Student: The target is the HTH-type transcriptional repressor NsrR, from Bacteria candidate phyla.

Target sequence: MKLINKDTDYAVRALMELSSGGDSYLSVKSISDKQNIPYQFLRRVIAPLIKKGIVKSKEGSEGGLKLALNPAKIKVIDLIKIYHKEFKMSECMFRGKPCCNREGCALRREVIRIERCVTAEFEKMTIKTLLQK

Starting minibinder: GLSPEEIQIDAKEVIRILKIEGDIALARERLKIIKENAKDFDWAAIDFEDDDDDDDDEYDDAIFLFYKILDQL

Co-folded model of the target and the binder:
Amino acid sequence: MKLINKDTDYAVRALMELSSGGDSYLSVKSISDKQNIPYQFLRRVIAPLIKKGIVKSKEGSEGGLKLALNPAKIKVIDLIKIYHKEFKMSECMFRGKPCCNREGCALRREVIRIERCVTAEFEKMTIKTLLQK
Amino acid sequence: GLSPEEIQIDAKEVIRILKIEGDIALARERLKIIKENAKDFDWAAIDFEDDDDDDDDEYDDAIFLFYKILDQL
Repeated sequence: MKLINKDTDYAVRALMELSSGGDSYLSVKSISDKQNIPYQFLRRVIAPLIKKGIVKSKEGSEGGLKLALNPAKIKVIDLIKIYHKEFKMSECMFRGKPCCNREGCALRREVIRIERCVTAEFEKMTIKTLLQK
Repeated sequence: GLSPEEIQIDAKEVIRILKIEGDIALARERLKIIKENAKDFDWAAIDFEDDDDDDDDEYDDAIFLFYKILDQL
């Protein structure tokens, strides 16, 4: 079961790298080399972050990428939702088909409770909290 | 050369080869040909629209492998 796909994993790594660069613009190539991410895959991962206003881009020799938001405001759950079309824990665990007796199943009730706990933990997780660990 | 639309179709076929057949050598050969005929194409902008609505970890893995191969060429 994959909660975090490669897109999300590399997005988090790129955002942590950008956060560590402070107010400086970093090139896609420097992030690609440092994090060992295929260059065009990194460009693909970054594009929706620019579209959503999480990352800012600038052209030119002094250009590159920089965070557009405070790292404390970039929640990991929001990143997961960008790269996962339909994120639901029950769907991840049961491939979108909960067990057979939806209202009476004790297992289903426990899975939903666990899903809520996991979601709550990801709600607390930001780029800033990851950098502090 | 190939049009952007033709490149996108051919890239999706490479993804199918990687996902369904797992034939890395064939996928690499095909991607090399596409790249030779596709100078100045924006590879990051390919729309890998999923024909199935299932979240497919194998499809995501195939896309990543596609870009790994592309980076090596």

Tutor: Every structure and binding outcome we discuss is computed, not measured.

Student: In the binder's third helix, D60 grazes target N5, F64 packs against target K6, Y10, P38 and F41, and D71 rests on target P38. Is binding impaired by D60M+F64L+D71P?

Tutor: Yes, it's predicted to be severely impaired, with no reliable pose. Leucine offers less surface than phenylalanine, and proline can disrupt a helix, but the mutations can't be judged separately. The starting design remains the reference.

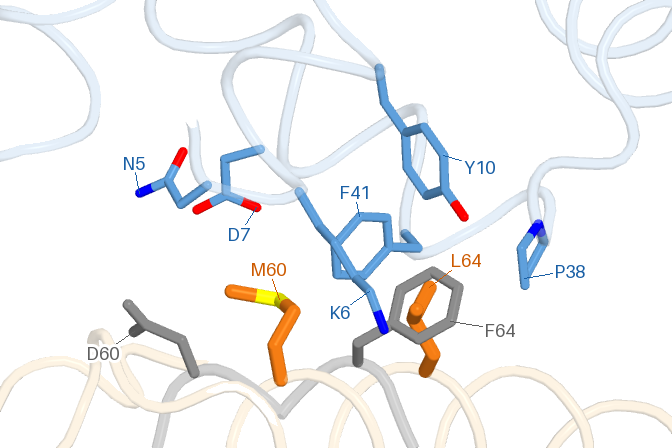
Binder mutations F64L and D60M near target N5, K6, Y10, P38 and F41, with old side chains gray, new ones orange and target residues blue. Dashes in these pictures mark polar contacts in a single prediction; some don't hold up in repeat predictions, and the text doesn't count them.

Student: Explain briefly how D53V+D54E+F64Y changes binding. Loop residues D53 and D54 make no lasting target contact, while F64 sits against that same four-residue patch.

Tutor: It boosts predicted binding and becomes the reference. Y64 keeps the packing and hydrogen-bonds to target Y10. Binder D57 gains contact with target M1 and a hydrogen bond to K2's backbone, and binder Y67 gains one to target R44. V53 and E54 stay out of contact. The added bonds may help, but no single mutation can claim the credit.

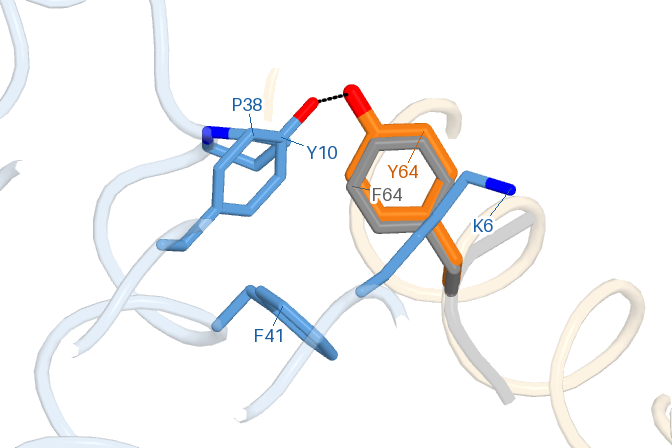
F64Y beside target K6, Y10, P38 and F41.

Student: I20 in the first helix and E58 in the third lack steady target contacts. D71 touches target P38 and now hydrogen-bonds to Y39's backbone. Which binds more tightly, I20Y+E58D+D71E or the reference?

Tutor: Neither; they look equivalent in the predictions, so the reference stays. Y20 and D58 remain off the interface. E71 keeps both contacts, presumably because it still offers a carboxylate.

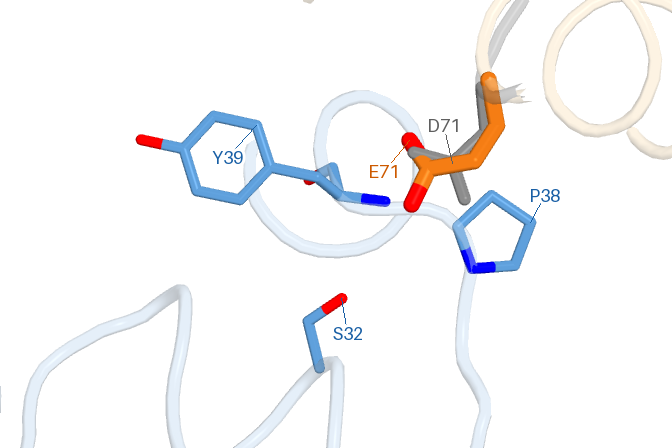
D71E beside target P38 and Y39.

Student: The binder's loop residue W43 lies against target Q40. Is W43H neutral for binding?

Tutor: No, it's predicted to be very detrimental, and no convincing complex emerges. Histidine's smaller, more polar ring probably can't replace tryptophan's broad face.

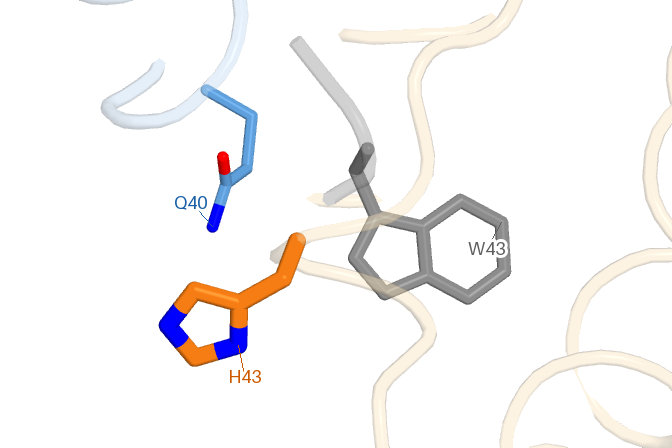
W43H overlaid on the reference pose, near target Q40.

Student: I15, in the first helix, has no steady contact with the target. Could you tell me whether I15A makes a weaker binder?

Tutor: Not weaker; it's predicted to be stronger, and it becomes the reference. A15 makes no steady contact either, so the contacts don't explain the gain. Alanine favors helices, and an effect on the binder's own fold is one possibility.

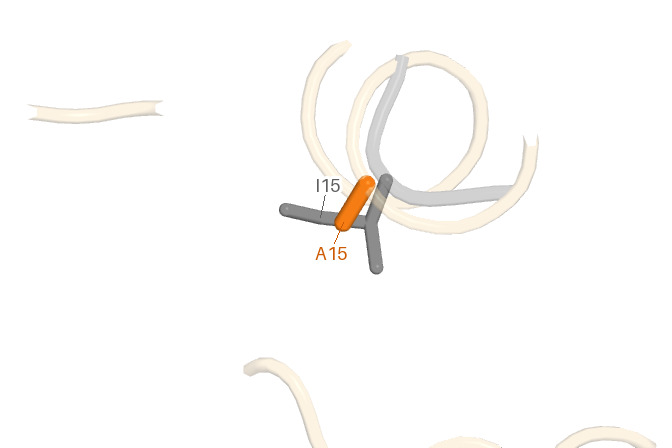
I15A, with no target residue close enough to show.

Student: D57, in the third helix, packs against target M1 and K2 and hydrogen-bonds to both backbones. Is binding impaired by D57S?

Tutor: Yes, heavily, according to the prediction. S57 keeps only the packing on K2, and binder D71 also loses its bond to target Y39. Serine is shorter and uncharged, so it likely can't hold the target's N-terminus as aspartate does.

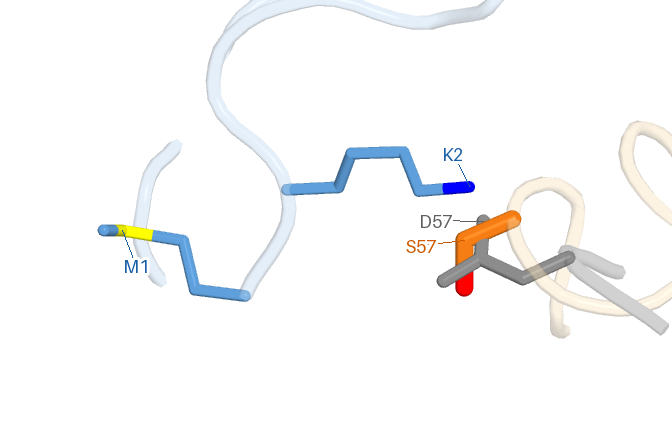
D57S beside target M1 and K2.

Student: The binder's F48 packs from the loop onto target R44. What does F48S do to binding?

Tutor: It sharply erodes predicted binding, leaving no dependable pose. An aromatic ring can lie against arginine's flat, charged end, and serine probably forfeits that support.

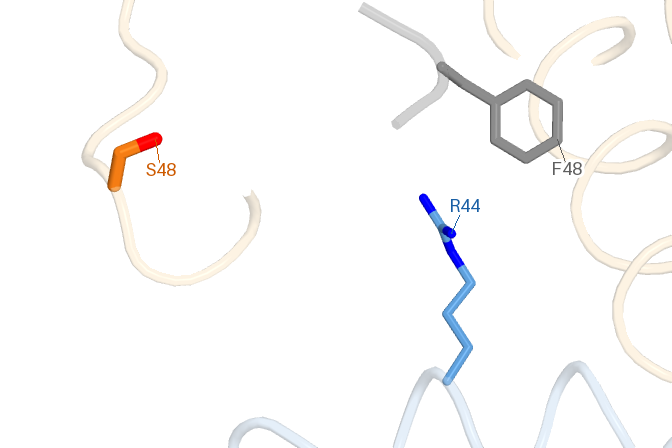
F48S overlaid on the reference pose, near target R44.

Student: Compare F48A, at that same contact with target R44, with the reference. Which binds more tightly?

Tutor: The reference is predicted to, by far; the variant finds no credible placement. Since alanine fares like serine, the trouble seems to be loss of the large ring rather than added polarity.

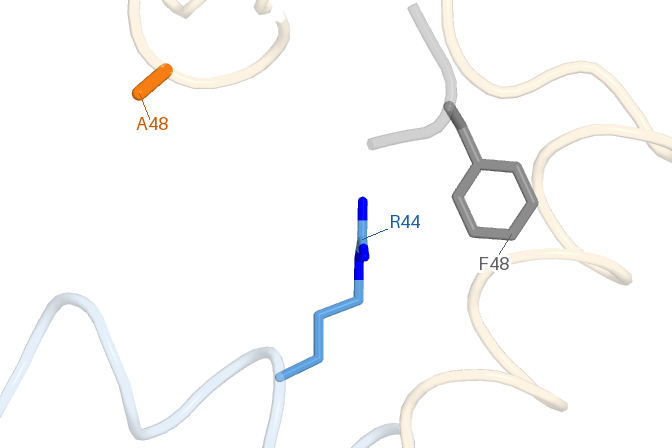
F48A overlaid on the reference pose, near target R44.

Student: Is D71I a neutral change? The aspartate touches target P38 and bonds to the Y39 backbone.

Tutor: No, it's computed to be highly detrimental, with the binding mode left uncertain. Isoleucine might pack against proline, but its side chain can't accept a hydrogen bond, which may be what matters here.

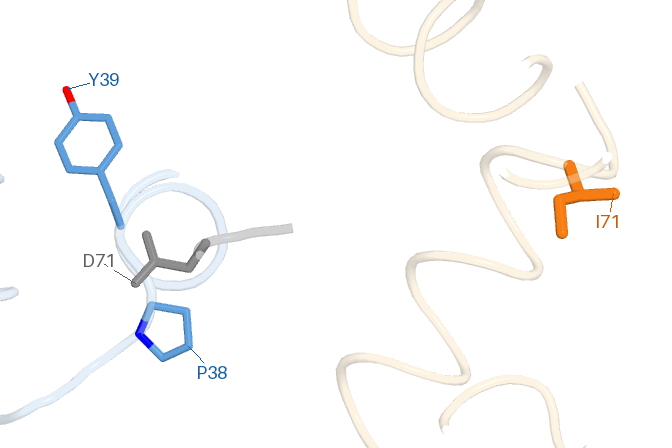
D71I overlaid on the reference pose, near target P38 and Y39.

Student: Loop residue D42 forms a salt bridge with target R43, while D60 and K68 only brush target N5 and P38, respectively. Does D42E+D60S+K68L weaken the binder?

Tutor: Yes, it's predicted to be much weaker, without a trustworthy pose. Glutamate keeps the charge but could misalign the salt bridge. Removing two charges from the helix could equally be responsible.

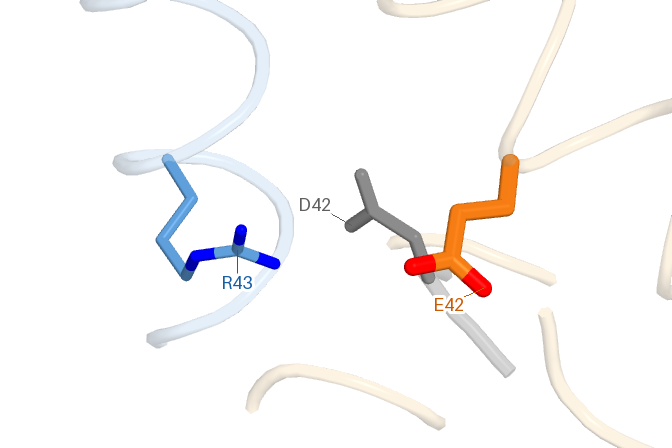
D42E overlaid on the reference pose, near target R43.

Student: A44, in the binder's loop, nestles against target R43 and R44. Is binding impaired by A44E?

Tutor: Yes, greatly, in the model, and no clear pose remains. An acid beside two arginines sounds attractive, but the space may only fit a small side chain.

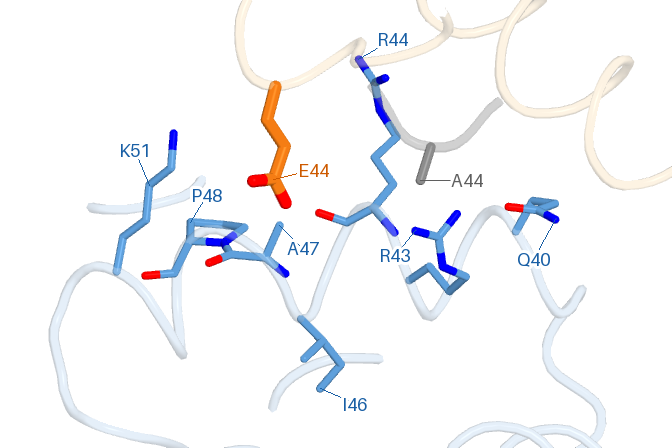
A44E overlaid on the reference pose, near target Q40, R43 and R44.

Student: How does D71F change binding, replacing the aspartate that meets target P38 and Y39?

Tutor: It erodes predicted binding drastically, and the complex is no longer well defined. Aromatic rings often pack well on proline, but this one, like isoleucine, lacks the acceptor that the Y39 backbone seems to need.

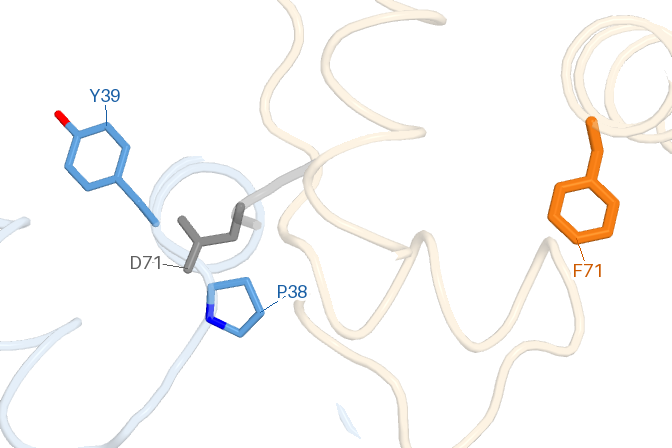
D71F overlaid on the reference pose, near target P38 and Y39.

Student: Y67, in the third helix, packs against target Q40, F41 and R44 and hydrogen-bonds to R44. K68 skims target P38, and D71 holds P38 and Y39. Which binds more tightly, Y67W+K68Q+D71R or the reference?

Tutor: The reference, by a wide predicted margin; the variant has no reliable pose. Tryptophan is bulkier and lacks tyrosine's hydroxyl, while arginine reverses the charge at 71. Either could hurt, and K68Q can't be cleared.

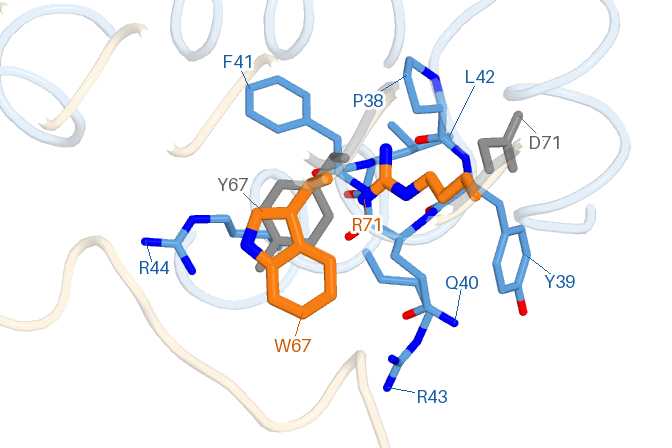
Y67W and D71R overlaid on the reference pose, near target P38, Y39, Q40, F41 and R44.

Student: Loop residue I46 makes a backbone hydrogen bond to target R44, F48 packs on that arginine, and D71 contacts target P38 and Y39. Is I46D+F48Y+D71W neutral?

Tutor: No, it's predicted to be strongly detrimental, with no settled placement. Losing the carboxylate at 71 may be enough, so this says little about aspartate at 46 or tyrosine at 48.

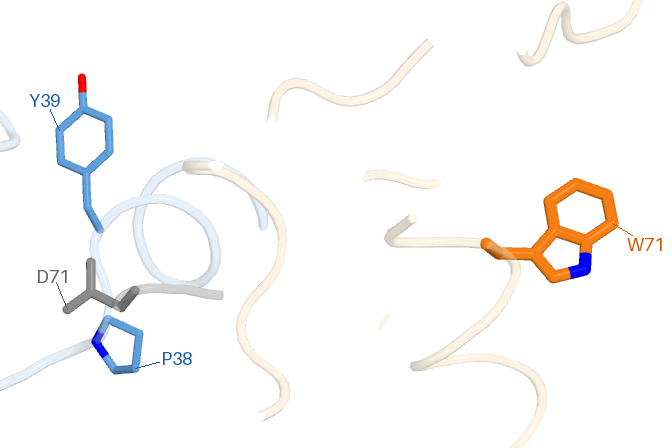
D71W overlaid on the reference pose, near target P38 and Y39.

Student: D57 grips the backbone of target M1 and K2. I wonder whether D57Y makes a weaker binder.

Tutor: Yes, a far weaker one is predicted. Y57 keeps the backbone bond to K2, packs against target K2, N5 and H84, and hydrogen-bonds to H84, but it loses M1. As with serine, the loss of M1 and of the negative charge may be decisive, and the new contacts don't compensate.

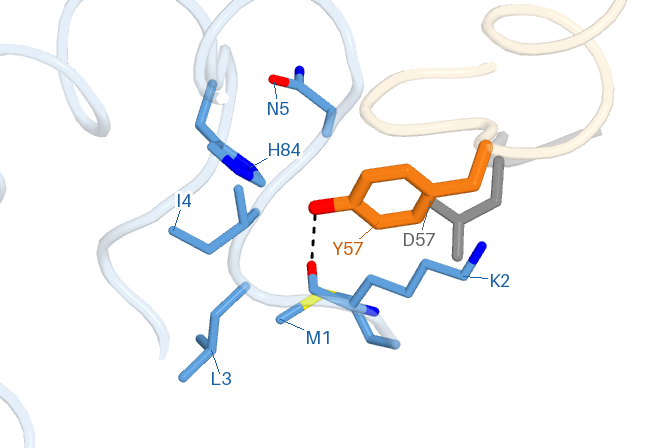
D57Y beside target M1, K2, N5 and H84.

Student: A44 touches target R43 and R44, F48 lies on R44, and D71 meets target P38 and Y39. Is binding impaired by A44M+F48I+D71K?

Tutor: Yes, it's predicted to suffer badly, and no convincing pose appears. The variant enlarges 44, removes the ring at 48 and reverses the charge at 71. Each position has proved sensitive alone, so any could contribute.

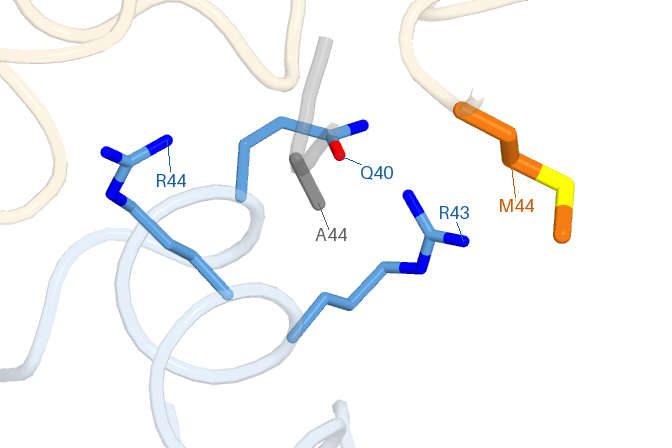
A44M overlaid on the reference pose, near target Q40, R43 and R44.

Student: Y64 packs against target K6, Y10, P38 and F41 and hydrogen-bonds to Y10. How does Y64F change binding?

Tutor: It leaves predicted binding about as is, and the reference stays. F64 loses the hydrogen bond but keeps all the packing. The ring therefore seems to matter more than the hydroxyl, which cautions against crediting the earlier gain to that bond.

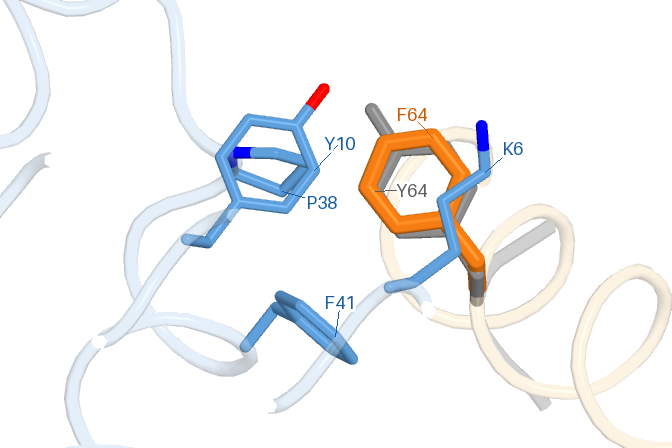
Y64F beside target K6, Y10, P38 and F41.

Student: Which design comes out best overall?

Tutor: The one carrying I15A+D53V+D54E+F64Y. It's predicted to bind far better than the starting design, with a confidently modelled interface.

Its sequence is: GLSPEEIQIDAKEVARILKIEGDIALARERLKIIKENAKDFDWAAIDFEDDDVEDDDEYDDAIYLFYKILDQL

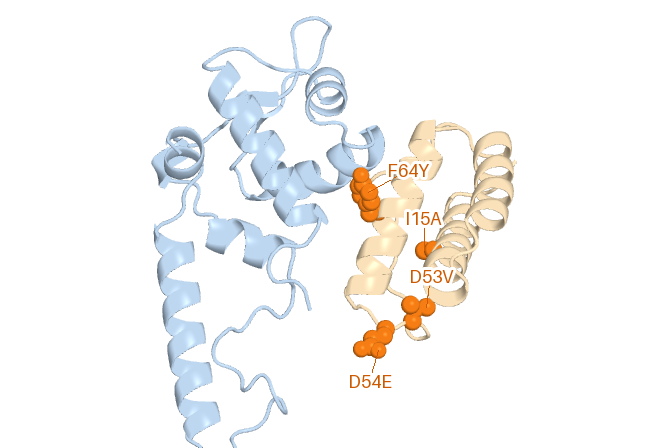
The whole final complex, with the target pale blue, the binder pale orange and side chains that differ from the start as orange spheres.

Student: So what does this target want from a binder?

Tutor: The predictions favor a binder helix with acidic residues flanking aromatic ones. Aspartate at 57 holds the backbone of target M1 and K2, while aspartate, or apparently glutamate, at 71 meets the backbone of target Y39. Between them, tyrosine or phenylalanine at 64 covers target K6, Y10, P38 and F41, and Y67 reaches target Q40, F41 and R44.

In the binder's loop, they favor tryptophan at 43 against target Q40, a small residue at 44 beside the two arginines, and phenylalanine at 48 on target R44. Binder D42 and D61 form salt bridges with target R43 and K2, I46 bonds to target R44 through the backbone, and L70 packs on target Q40, though none of these is tested alone. Away from the interface, alanine is preferred to isoleucine at 15.

The predictions argue against shrinking the loop's aromatics, putting glutamate at 44, or giving up the acids at 57 and 71, even for a side chain that touches more of the target.